# Side-chain changes in a minibinder for an Arthrobacter STAS/SEC14 protein

The target is a STAS/SEC14 domain-containing protein from Arthrobacter, and the sequence used may be one domain of it. Its site combines helices and adjoining loops, with exposed hydrophobic side chains flanked by arginines. The binder is a 64-residue design with three helices.

Target sequence: MAIVTMTETGNVPEPSYEGITRIVLPAGATITGDMATAASAAVIKAADGGRRPLMLVISGVSSITREARTVYGGATVSTAIAVVGASPVDRVIGNFLLGGAAPACPNQFFCSEADALAWLERYLDEQ

Starting binder sequence: MSFLDEVKKYPNPSQLIKALEKNDKLYEKGPYMSPEERKLFYEVSEEIIKLNKEYKREKKKLAQ

In silico complex, binder last:
Amino acid sequence: MAIVTMTETGNVPEPSYEGITRIVLPAGATITGDMATAASAAVIKAADGGRRPLMLVISGVSSITREARTVYGGATVSTAIAVVGASPVDRVIGNFLLGGAAPACPNQFFCSEADALAWLERYLDEQ
Amino acid sequence: MSFLDEVKKYPNPSQLIKALEKNDKLYEKGPYMSPEERKLFYEVSEEIIKLNKEYKREKKKLAQ
Repeated sequence: MAIVTMTETGNVPEPSYEGITRIVLPAGATITGDMATAASAAVIKAADGGRRPLMLVISGVSSITREARTVYGGATVSTAIAVVGASPVDRVIGNFLLGGAAPACPNQFFCSEADALAWLERYLDEQ
Repeated sequence: MSFLDEVKKYPNPSQLIKALEKNDKLYEKGPYMSPEERKLFYEVSEEIIKLNKEYKREKKKLAQ
């Protein structure tokens, strides 16, 4: 289960995050099968039987295992997936993770959360 | 920031750029990747990750 709510501050959430599932993977880590399973479960739970746009933040993740790509299933409940990272390797890691699940939705890589949010807003109401 | 600008900061960026382009072209095929292409996609991805870790290690040594 994801331990992160849509907002951590208790303040008014950033308006562009409403309706969007946001998953952050730890910087410096290897994305393992356990981590991919947990991320998948969190995305599926947040969708609550429906579909929502997903922001997947992987900035600074060091690597990913073959098992992680095999077990990731969150793409099936996403209307679109924005992968956010800081480097070309972050893009490769994101593609590696999503390539194993053959996603049925648009996906795109971004270097900033702001650009990703703007892009994801297009998919909030597209059913 | 463009990926090309970031990659150009690395020594020998031509090799990394070619690998990144190959990885992207394979990923673009999505469900239409053959088993051989999917295996190659994973191998190229792992090679890129390894090269970047080695490069970052070397870059950190030079910055000291």

All structures here are modeled, so every effect on binding is a prediction and not a measurement. Each candidate carries a mutation in the binder and is compared with the working design, the best one up to that point.

## Around target N95, R91 and P88

F41N replaces a helix 3 phenylalanine that rests against target N95. The candidate is expected to be a weaker binder. It has no reliable modeled pose, so its contacts cannot be read. The small polar amide may fail to supply the packing that the ring provides.

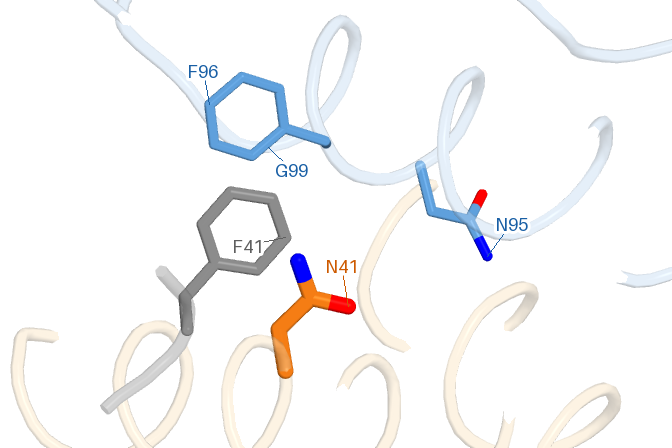
F41N near target N95, F96 and G99, with the old side chain in gray, the new one in orange and target residues in blue. Each close-up shows one of several predicted models, with close polar atoms joined by dashes; the discussion ignores those that don't recur across predictions.

D24E lengthens a helix 2 acid that forms a salt bridge with target R91. Computed binding goes up, and the mutation enters the working design. E24 only grazes R91 in this model, while binder F3 moves its packing from target R91 to V89. The extra methylene may give the carboxylate more freedom, but these contacts do not explain the gain.

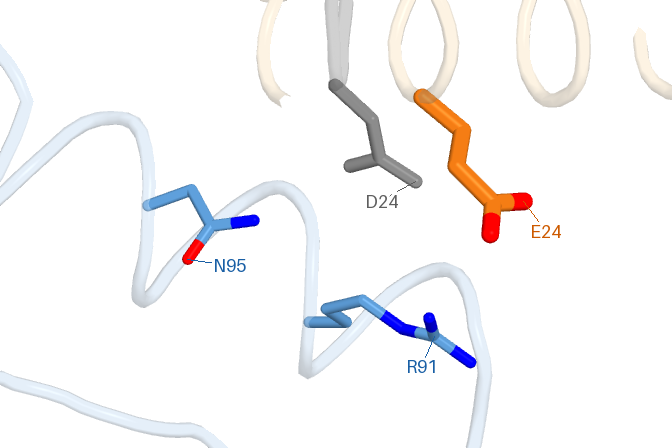
D24E beside target R91 and N95.

N12Y changes a loop asparagine that has no consistent contact with the target. The result is expected to be a stronger binder and becomes the working design. Y12 lies against target P88 and V89, and binder V7 and Y10 pick up contacts with target P88 and S87. F3 returns to target R91, and Y27 leaves target N95. The new ring probably helps by covering hydrophobic surface that the asparagine leaves open.

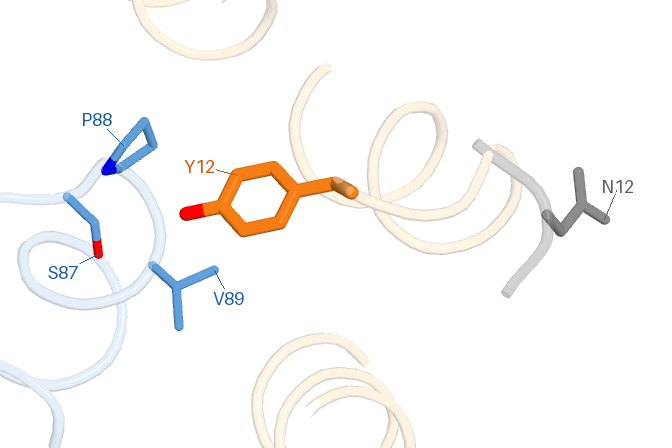
N12Y near target S87, P88 and V89, with the old binder superimposed on the new pose.

## The target's arginines and the end of binder helix 3

E46D shortens a helix 3 glutamate that pairs with target R66 and leans on target F96. Computed binding goes down. D46 keeps the salt bridge but loses the F96 contact, and binder L20 and K56 also lose contacts. Retaining the charge is apparently not enough, which suggests that the nonpolar stem of the side chain matters here.

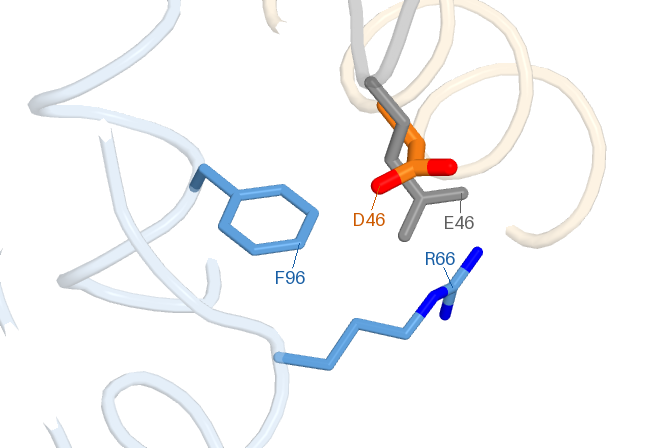
E46D with target R66 and F96.

E24S removes the acid at binder position 24, which in the current working design forms a salt bridge with target R91. This candidate is expected to bind more weakly. Serine makes no lasting target contact, and binder Y27 comes away from R91 too. Binder Y42 and I48 gain contacts, but these seem not to make up for losing a charged partner for the arginine.

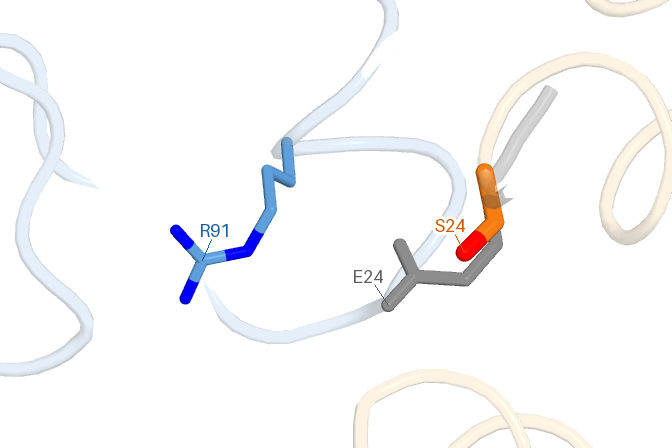
E24S opposite target R91.

K60R exchanges basic residues late in helix 3, where the lysine has no regular contact with the target. Computed binding stays about level, and the lysine is retained. The arginine does not engage the target either, as fits a position outside the interface.

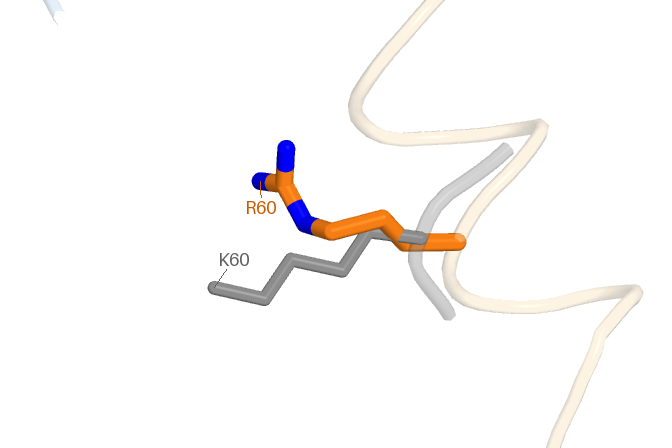
K60R, with no target residue near enough to be drawn.

## Facing target P88, V89 and F96

L20E puts an acid in place of a helix 2 leucine that sits against target V89. Computed binding falls sharply. The model settles on no dependable pose. A likely cause is the cost of burying a carboxylate against a valine, which can neither pair with its charge nor replace its water.

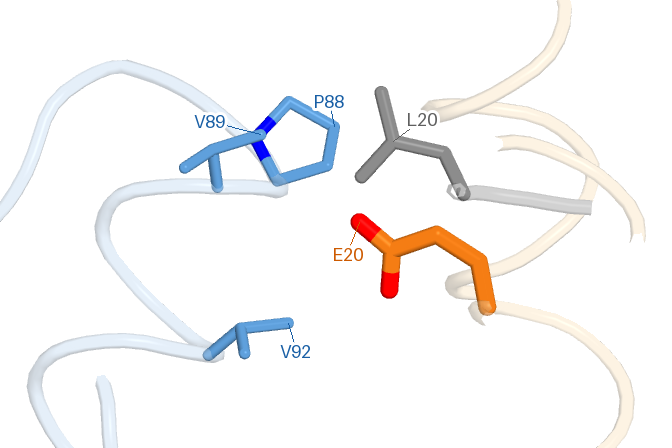
L20E near target P88, V89 and V92.

L16Y enlarges a helix 2 leucine that only brushes target V89. The candidate is expected to be a much weaker binder. Y16 reaches target P88, but the pose shifts: binder Y10 loses target S87 and P88, and Y12 loses target V89, while binder N23, E24 and Y27 gain contacts with target N95. The ring seems too bulky for this space, making its own contact at the expense of the loop's.

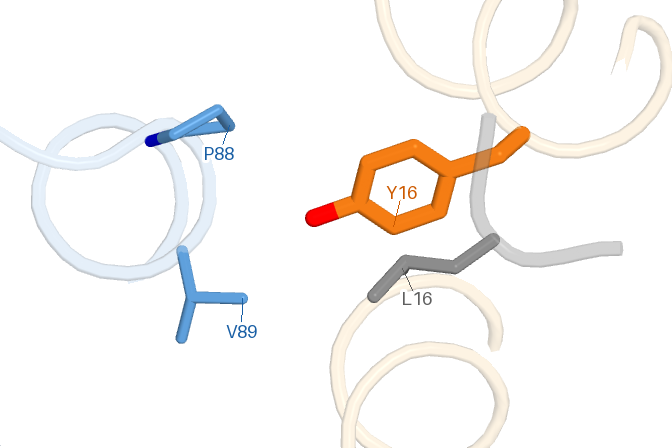
L16Y next to target P88 and V89.

S45I replaces a helix 3 serine lying against target F96. Predicted binding goes down. Isoleucine touches the same ring and adds no new partner, so the contacts leave the loss unexplained. A larger, branched side chain may be crowded here.

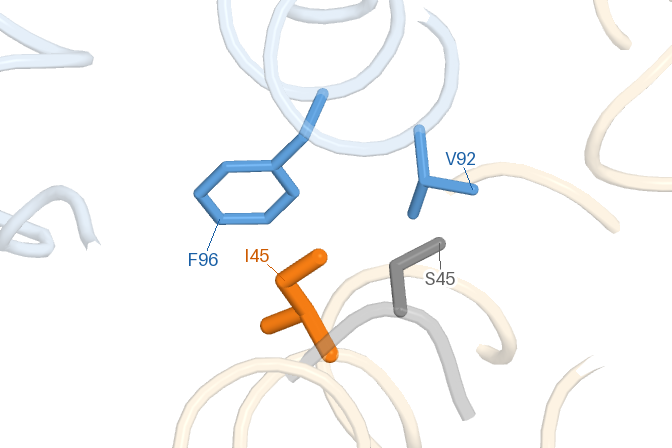
S45I beside target V92 and F96.

E6V changes a helix 1 glutamate that contacts target P88. There is little difference in computed binding, and the mutation is not adopted. Valine also meets P88, while binder L20 loses its contact with target V89. The charge at position 6 appears to be dispensable.

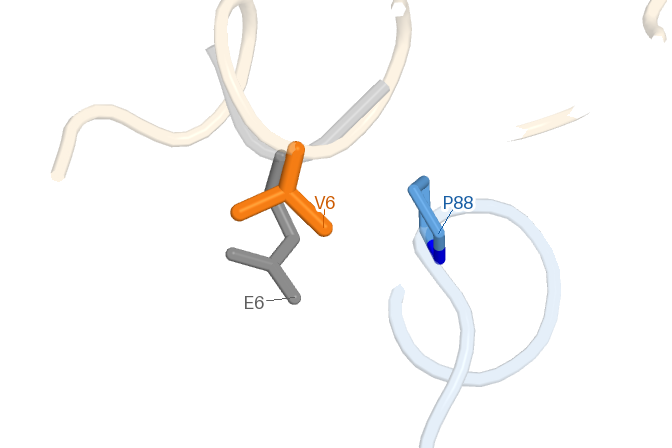
E6V next to target P88.

Y12L swaps the loop tyrosine, which covers target P88 and V89, for an aliphatic residue. A large drop in computed binding follows. Leucine has no sustained contact with the target, and binder L20 and K56 lose contacts as well. Since neither asparagine nor leucine engages this surface, the tyrosine's reach and flat ring probably matter more than hydrophobicity alone.

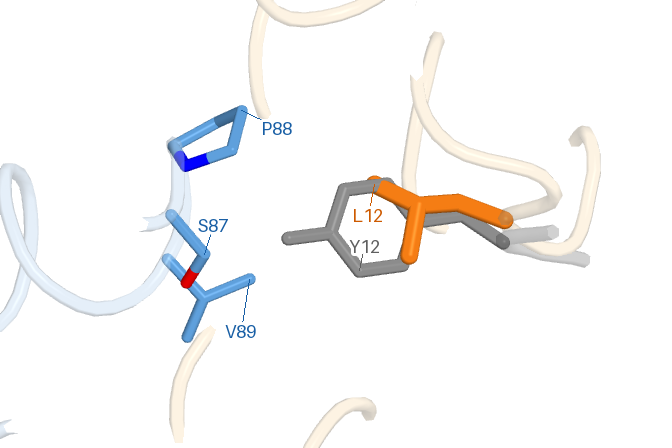
Y12L near target S87, P88 and V89.

## From the target's S62 loop to R66 and S87

K53A trims a helix 3 lysine that rests on target S63. Predicted binding is essentially unchanged, so the working design keeps its lysine. Alanine makes only marginal contact with target S62, which suggests that the lysine's packing contributes little.

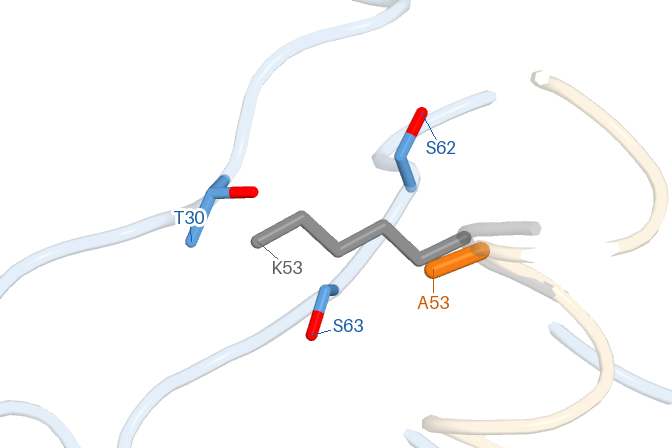
K53A near target T30, S62 and S63.

E46L removes the charge from the glutamate that forms a salt bridge with target R66 and touches target F96. The candidate is expected to be a stronger binder, and it becomes the working design. Leucine packs against both R66 and F96, and binder I49 moves from target S63 to I64. Binder Y12 loses target P88, and S45 loses target F96. Together with E46D, this suggests that nonpolar contact with the phenyl ring and the arginine's stem is worth more here than an ion pair.

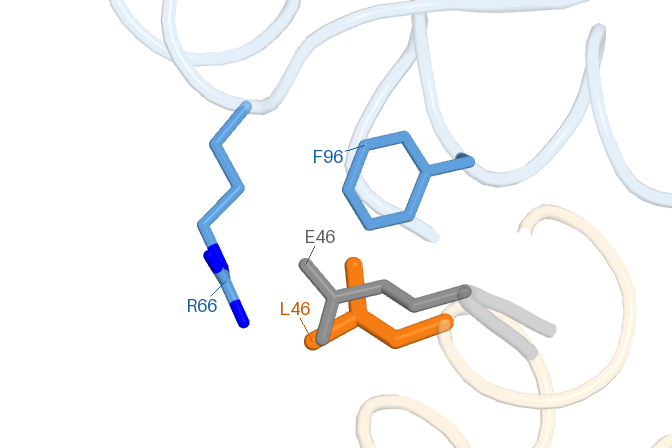
E46L with target R66 and F96.

K56I replaces a helix 3 lysine that lies along target S62. Computed binding declines. Isoleucine has no stable contact with the target, and binder L46 and I49 lose target R66 and I64, although I49 and Y12 gain other contacts. The lysine's length and polar tip may suit this polar loop better than a short, branched hydrocarbon.

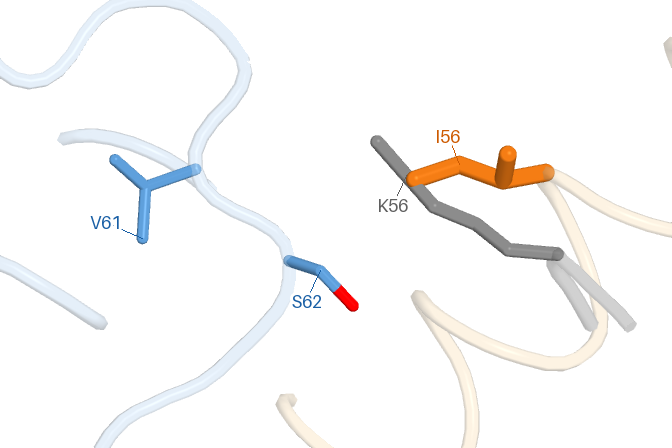
K56I near target V61 and S62.

L46I substitutes an isomer for the leucine that packs against target R66 and F96. The two are expected to bind about equally well, and leucine stays. Isoleucine keeps both contacts, though binder K56 comes off target S62. The position seems to accept either branching pattern in a nonpolar side chain of this size.

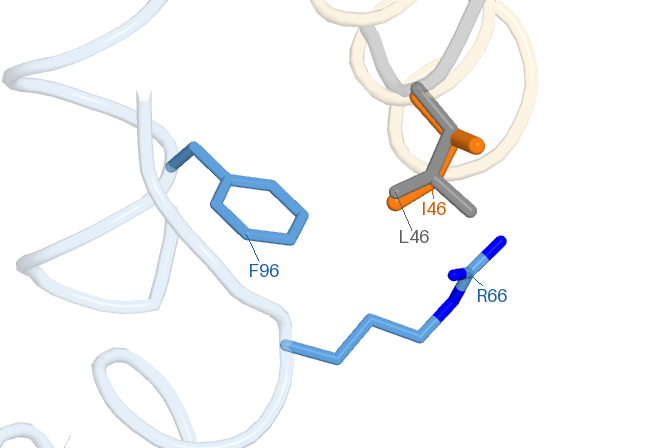
L46I with target R66 and F96.

Y10N removes a loop tyrosine that lies across target S87 and P88. This is expected to give a weaker binder. Asparagine only skims P88, and binder L46 loses target R66. Binder Y12 gains target P88, and I49 gains target S63 and I93, but these apparently cannot replace the broad contact of the Y10 ring.

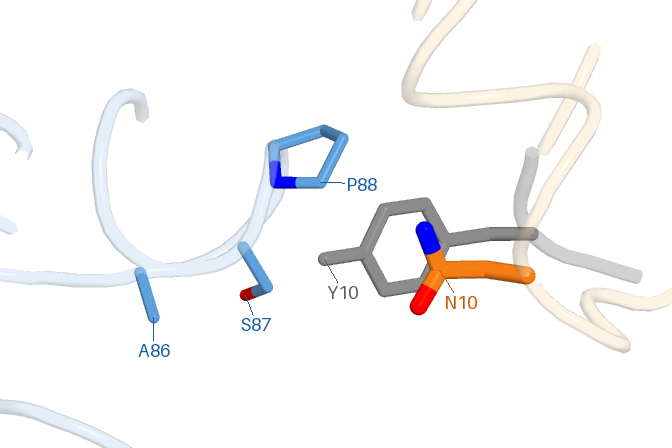
Y10N near target A86, S87 and P88.

K53Q neutralizes a lysine that now makes only light contact with target S63. Computed binding goes down steeply. Glutamine grazes target T30, S62 and S63, while binder L46 and I49 lose target R66 and I64. Lost charge alone is an unlikely cause, because alanine is tolerated here in the earlier working design. Similar shifts accompany the smaller predicted loss from K56I, so the contacts do not account for the size of this one.

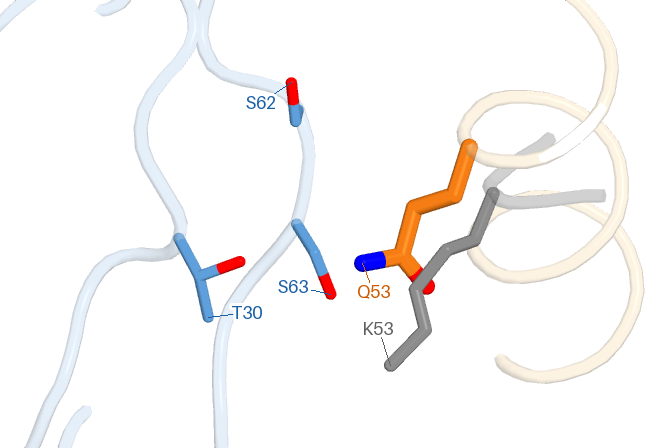
K53Q near target T30, S62 and S63.

## The resulting interface

The best design overall carries N12Y + D24E + E46L. It is expected to be a much stronger binder than the starting design, and its interface is modeled with confidence.

Final binder sequence: MSFLDEVKKYPYPSQLIKALEKNEKLYEKGPYMSPEERKLFYEVSLEIIKLNKEYKREKKKLAQ

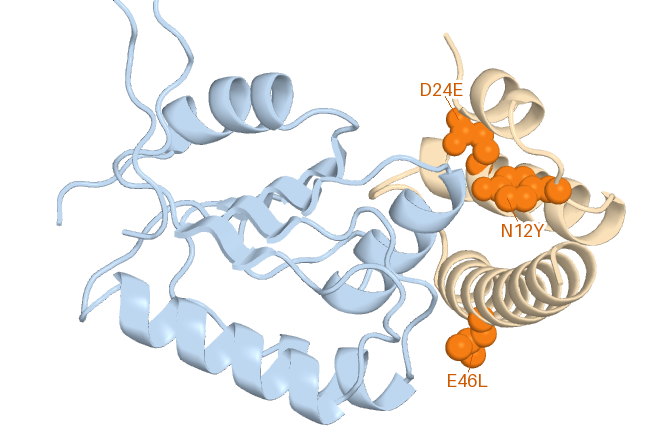
The final complex, with the target in pale blue, the binder in pale orange and the side chains that differ from the start as orange spheres.

The predictions favor broad nonpolar coverage of target P88 and V89. Binder F3, V7 and Y10 meet P88, while Y12, L20, I48 and N52 meet V89. Tyrosine is preferred at loop positions 10 and 12, and leucine at 16 and 20. Target F96 anchors another patch, covered by binder Y42, L46 and I49, with leucine or isoleucine suited to position 46.

The target's arginines call for different partners in these models. R91 favors a glutamate at binder position 24, supported by packing from F3 and Y27, whereas R66 favors a nonpolar neighbor at 46 over either acid. At target S62, binder N52 hydrogen-bonds to the backbone, and lysine is preferred to isoleucine at 56.

The predictions argue against a charge at binder position 20, added bulk at 16 or 45, smaller replacements for Y10, Y12 or F41, serine at 24 and glutamine at 53. Positions 6 and 60 tolerate the substitutions tried, with no predicted benefit.